Designing a minibinder against a YopX protein domain-containing protein

The target is a YopX protein domain-containing protein from Clostridiaceae: MELFIYKTYNDWYRDKPTEIIEGEIVNLYNGLIAIDTFIDGKSYRQLFSTKNNFAMLYKLPYGFLSFAKEINIYAEVDSWKKSKPEISFKGEICEDECSEGRCVFIDENGYKHYVSLDNIYAVTYERQ

The starting binder is: RRRRRRRRRDELILLARANSRKNLAELLENVERLYGRDYDIDVDVKRKGDDFSVTIDLTAKRQ

Folding the sequences together gives this model.
């Protein structure tokens, strides 16, 4: 499995990953993603976080969303006022993994996204 | 005469980076929360400019 890392907003907006890390992906929650490797009889775990990276995403190994709704991301107040999000996804918010500085969602293509809100004005989504 | 069996304790090496002292503190707090119950934690932090390179050696506690 591949973890796509975007160190900055610009990398993420242009969909140009800063790094792509291959390995076994483990969700440690609280915005922590691990990549596990085994070298010379020792277990190594690399930790990645939305504290150090603008965004991270990976393809889930299972299935499809039962219901996908529009998720709108506004980087600036002017974009929010004009109702013109810089980027939109169709998917489902993972509210139990969201926090004050982090939005987590699964898109319609089965990618799970972890996005830092430090440089994001607003995220809007339909709740049901 | 009894020979003591040498036992390997399970070891996990965490590799991480932090881009501020606040984020370093939060990382270490998360590591303690995730592993502190079952592992002895040995932390090595190296500063590179404004970034911290963190290596954490987790050794399973003896029962």
């Amino acid at each position: 499995m591949e973890l796509f890392i975007y160190k900055t907003y610009n990398d993420w907006y242009r969909d140009k990953p800063t790094e792509i890390i291959e390995g076994e992906i483990v969700n440690l929650y609280n915005g922590l993603i691990a990549i596990d490797t085994f070298i010379d009889g020792k277990s190594y775990r690399q930790l990645f976080s939305t504290k150090n990276n603008f965004a991270m995403l990976y393809k889930l190994p299972y299935g499809f969303l039962s219901f996908a709704k529009e998720i709108n991301i506004y980087a600036e107040v002017d974009s929010w006022k004009k109702s013109k999000p810089e980027i939109s996804f169709k998917g489902e918010i993972c509210e139990d993994e969201c926090s004050e500085g982090r939005c987590v969602f699964i898109d319609e293509n089965g990618y799970k996204h972890y996005v830092s809100l430090d440089n994001i004005y607003a995220v809007t989504y339909e709740r049901q | 005469r009894r020979r003591r069996r040498r036992r390997r304790r399970d070891e996990l090496i965490l590799l991480a980076r932090a881009n501020s002292r606040k984020n370093l503190a939060e990382l270490l707090e998360n590591v303690e929360r995730l592993y502190g119950r079952d592992y002895d934690i040995d932390v090595d932090v190296k500063r590179k400019g404004d970034d911290f390179s963190v290596t954490i050696d987790l050794t399973a506690k003896r029962q």

Every complex here is a computed model, and every outcome is a prediction rather than a measurement.

Would glutamate in place of Asp51, on the third strand, be a step backward for this binder? Prediction: no, a step forward. The starting design cannot be placed on the target with confidence, whereas this one settles with Glu51 in a salt bridge to target Lys7. The longer side chain may help the charge reach its partner. The substitution is kept.

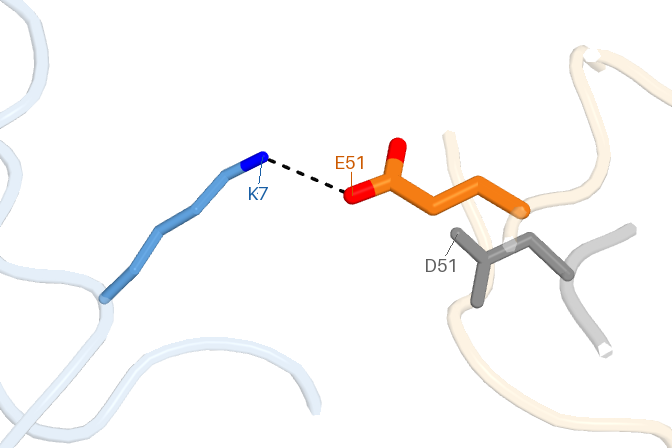
Glutamate in place of Asp51 beside target Lys7, with the old side chain gray, the new one orange and the target blue. These views use one predicted model apiece and draw its polar contacts as dashes; some don't hold up in repeat predictions, and the text doesn't count them.

Were the binder to carry glycine in place of Leu15, on the first strand, how would it fare relative to the best design so far? Prediction: likely far worse. Leu15 rests against target Tyr44 and Gln46, and its backbone hydrogen-bonds to those of target Arg45 and Leu47. With glycine, no reliable complex emerges, probably because it both removes the packing and loosens the strand.

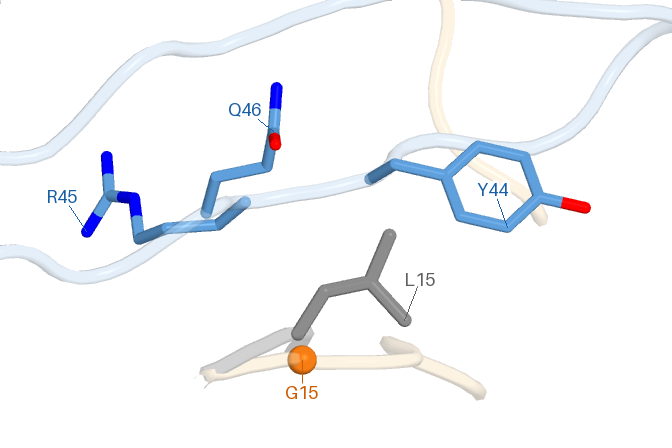
Glycine in place of Leu15, laid onto the earlier pose, with target Tyr44, Arg45 and Gln46.

Would glutamate in place of Ser53, on the third strand, hurt how this binder sticks to the target? Prediction: no, it should actually help. Neither residue makes lasting contact with the target, so the contacts do not explain the gain. Glu53 is carried forward.

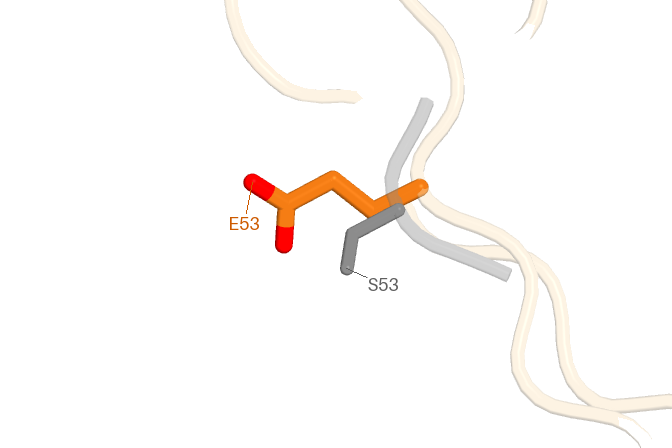
Glutamate in place of Ser53, with no target residue near enough to draw.

With histidine in place of Asn23, in the helix, which way does binding move, if at all? Prediction: downward. Asn23 hydrogen-bonds to the backbone of target Lys51, while histidine only leans against that residue. The packing seems a poor exchange for a well-aimed bond, and asparagine stays.

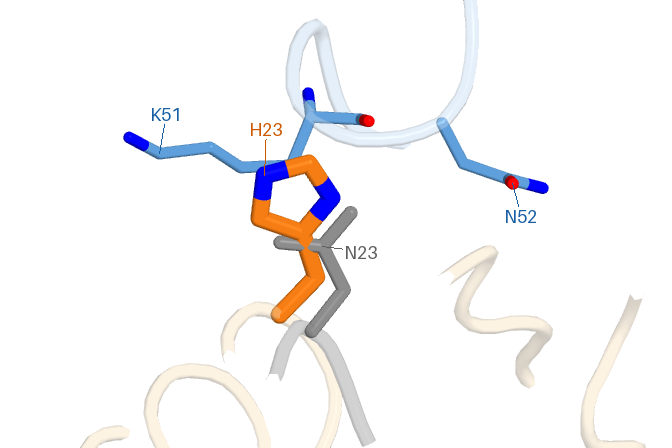
Histidine in place of Asn23, with target Lys51 and Asn52.

Does a design with aspartate in place of Asn30, in the binder's helix, bind less or more avidly than the best so far? Prediction: more avidly. Aspartate keeps the packing against target Leu32 and adds a hydrogen bond to the target's own Asn30. Binder Arg33 and Leu34 also come to rest on target Tyr29, suggesting a better-seated helix. Asp30 is kept.

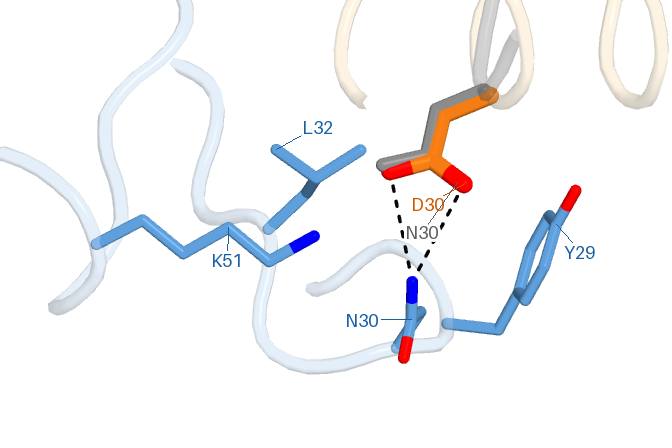
Aspartate in place of binder Asn30, with target Tyr29, Asn30, Leu32 and Lys51.

How does methionine in place of Leu15, on the first strand, look for binding? Prediction: poor; binding deteriorates. Methionine preserves the backbone bonds and the contact with target Gln46, and reaches target Tyr44 too. However, binder Arg33 and Leu34 leave target Tyr29, so the longer side chain may be accommodated at the helix's expense. Leucine stays.

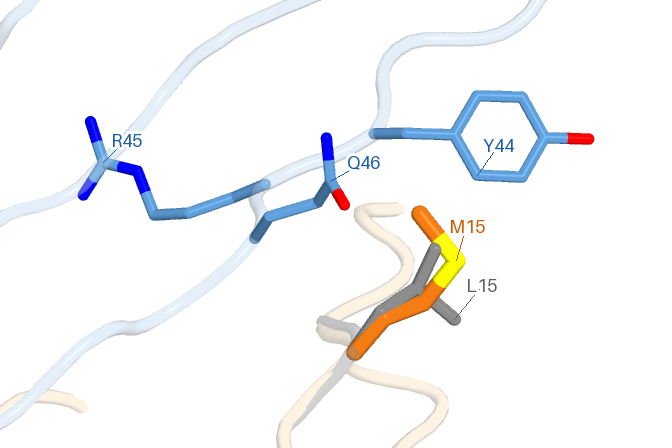
Methionine in place of Leu15, with target Tyr44, Arg45 and Gln46.

Would lysine in place of Glu26, in the helix, set this binder back? Prediction: yes, binding worsens. A salt bridge to target Lys51 gives way to mere packing between two positive side chains, and binder Arg33 and Leu34 again lose target Tyr29. The target's lysine appears to prefer an acidic partner, and Glu26 remains.

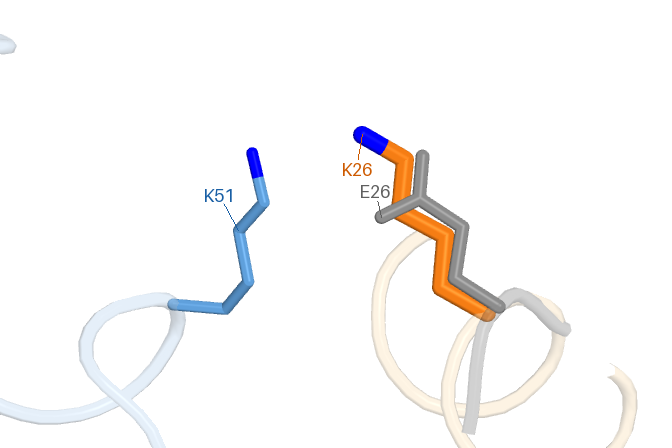
Lysine in place of Glu26, with target Lys51.

Were the helix to carry aspartate in place of Asn23, how would the binder compare with the best design so far? Prediction: likely worse. Aspartate only grazes target Lys51 and Asn52. The bond to the Lys51 backbone disappears, as does the backbone hydrogen bond from binder Asn19 to target Asn52. Asparagine's amide can donate a hydrogen bond where aspartate cannot, and the histidine result suggests that geometry matters too.

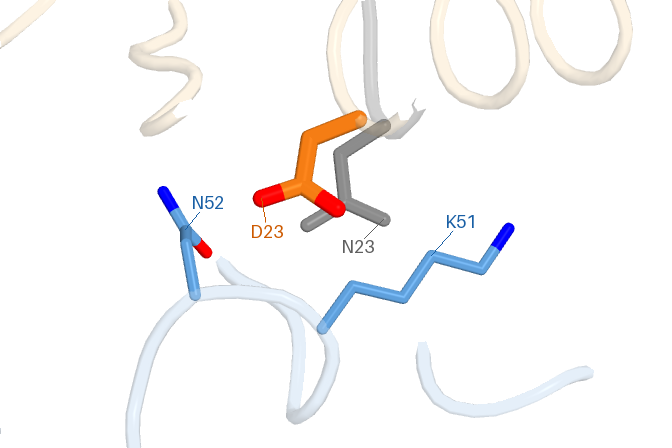
Aspartate in place of Asn23, with target Lys51 and Asn52.

Would glycine in place of Arg33, in the helix, hurt the binder's hold on the target? Prediction: no, likely no real effect. Arg33 hydrogen-bonds to target Tyr29 and lies against it. Glycine does neither, and binder Leu34 loses that tyrosine as well. These contacts thus seem dispensable, which cautions against using them to explain the earlier results. With nothing gained, Arg33 stays.

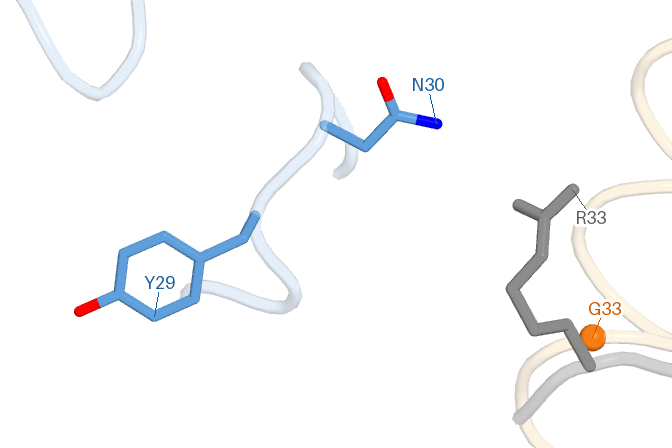
Glycine in place of Arg33, with target Tyr29 and Asn30.

For glutamine in place of Tyr35, in the helix, what is the direction of any change in binding? Prediction: steeply downward. Tyr35 hydrogen-bonds to target Arg45, and with glutamine the binder has no dependable placement. Glutamine can form hydrogen bonds too, but presumably lacks the ring's reach and rigid bulk.

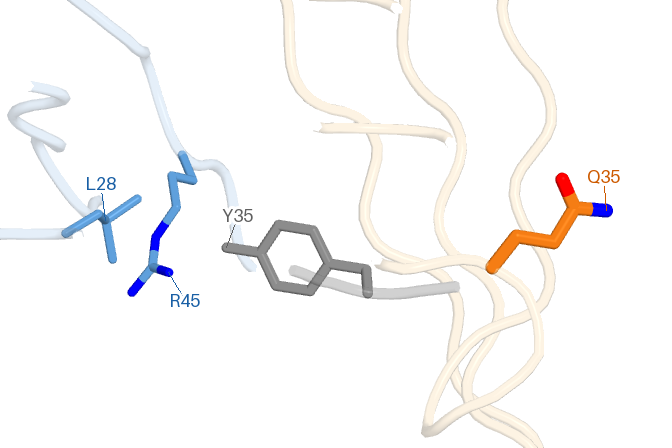
Glutamine in place of Tyr35, laid onto the earlier pose, with target Leu28 and Arg45.

With serine in place of Ala18, on the first strand, does the design bind less or more avidly than the best so far? Prediction: far less avidly. Ala18 only brushes target Asn52, yet serine leaves the whole complex uncertain. So faint a contact does not explain the loss, though a hydroxyl may be unwelcome in this spot.

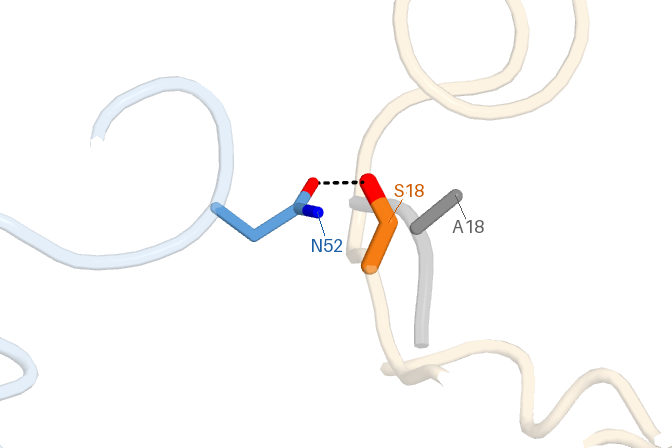
Serine in place of Ala18, with target Asn52.

How does isoleucine in place of that same Ala18 look for binding? Prediction: poor; binding weakens. Like alanine, isoleucine scarcely meets target Asn52. Binder Asn23 gains packing on that residue, but binder Arg17 loses its backbone hydrogen bond to it, and binder Leu12 parts from target Tyr44. The branched side chain may nudge the strand out of position, and alanine stays.

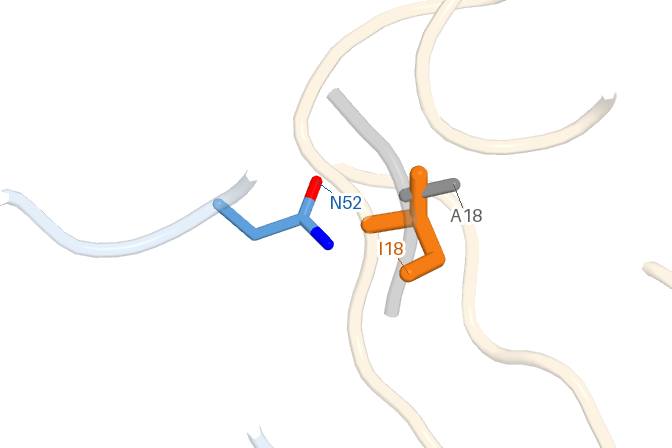
Isoleucine in place of Ala18, with target Asn52.

Would tryptophan in place of Ala16, on the first strand, be a step backward? Prediction: yes, binding worsens greatly. Alanine makes only glancing contact with target Leu47, and the tryptophan design finds no convincing seat. Light contact need not mean spare room, and the large ring probably does not fit.

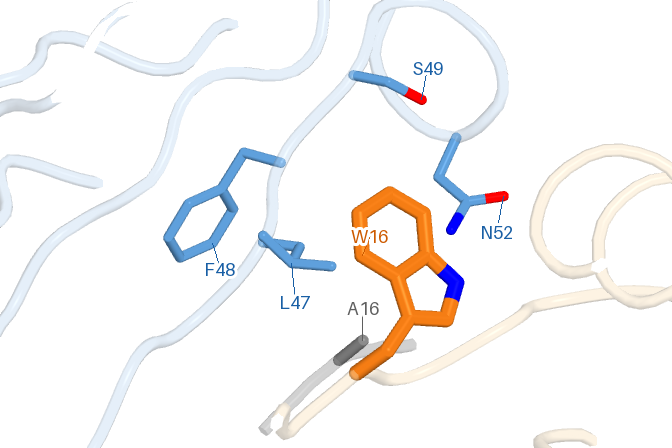
Tryptophan in place of Ala16, with target Leu47, Phe48, Ser49 and Asn52.

Were the binder to carry alanine in place of Ile41, on the second strand, how would it fare against the best design so far? Prediction: likely better. Neither residue steadily touches the target, and binder Leu12 loses its packing on target Tyr44, so the contacts leave the improvement unexplained. Ala41 is carried forward.

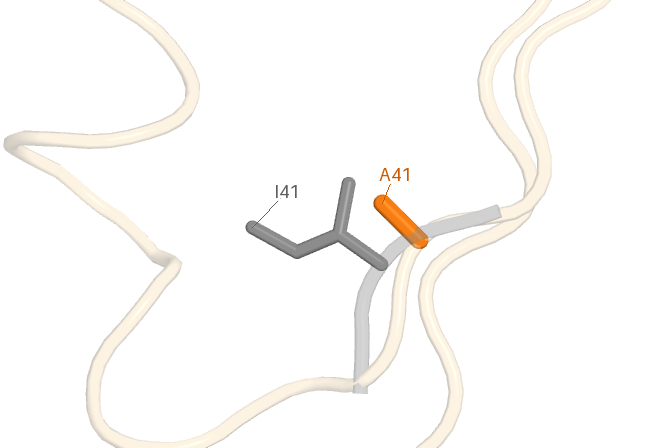
Alanine in place of Ile41, with no target residue near enough to draw.

Would proline in place of Ala18, on the first strand, hurt how this binder sticks? Prediction: yes, it is expected to hurt badly. Where alanine skims target Asn52, proline lies against target Tyr62, with the binder docked differently. Proline restricts the backbone and has no amide hydrogen, which may disrupt the strand.

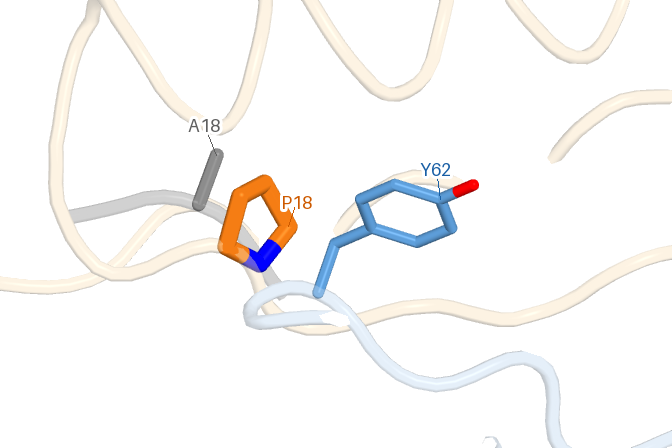
Proline in place of Ala18, with the old binder laid onto the new pose beside target Tyr62.

With asparagine in place of Leu15, on the first strand, which way does binding go, if either? Prediction: sharply downward. Asparagine retains the backbone bonds to target Arg45 and Leu47 and still touches target Gln46, while binder Asn23 stops packing against target Lys51. That small change hardly accounts for the drop, and the likelier cause is a polar amide where a hydrophobic side chain is preferred.

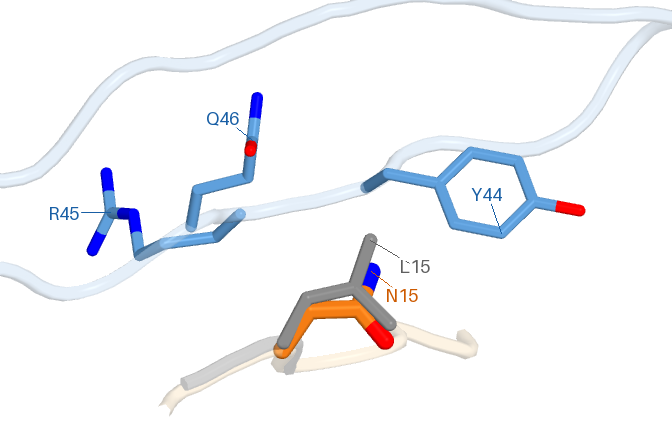
Asparagine in place of Leu15, with target Tyr44, Arg45 and Gln46.

The best design overall carries Asp30, Ala41, Glu51 and Glu53. Its modelled interface is confident, and it is predicted to bind far better than the start: RRRRRRRRRDELILLARANSRKNLAELLEDVERLYGRDYDADVDVKRKGDEFEVTIDLTAKRQ

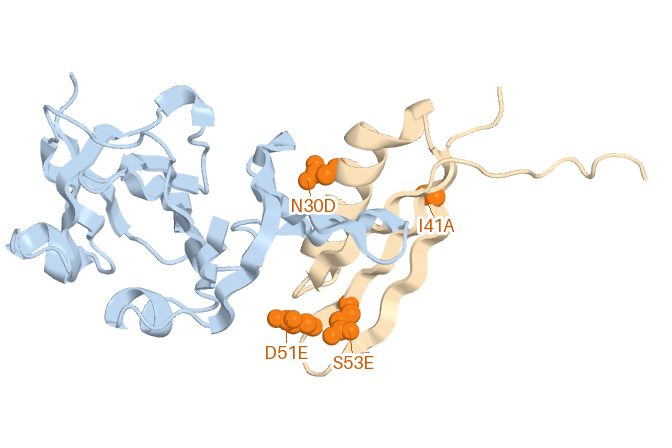
The final complex, with the target pale blue, the binder pale orange and the side chains that differ from the start as orange spheres.

What, then, does this target want? The predictions favor a binder strand whose Ile13 and Leu15 pair, backbone to backbone, with the target strand spanning Ser43 to Leu47. Leucine suits position 15 better than glycine, methionine or asparagine. Alanine is favored at binder positions 16 and 18, with bulk best avoided at both, and serine and proline at 18.

Along the binder's helix, the predictions favor the amide of Asn23 for the backbone of target Lys51, acidic Glu26 and Asp30 for salt bridges to that lysine, and Tyr35 for a hydrogen bond to target Arg45. Arg33 appears optional, but a positive charge at 26 is best avoided. Elsewhere in the binder, they favor Glu51 opposite target Lys7, along with Ala41 and Glu53, which help in the models without steadily touching the target.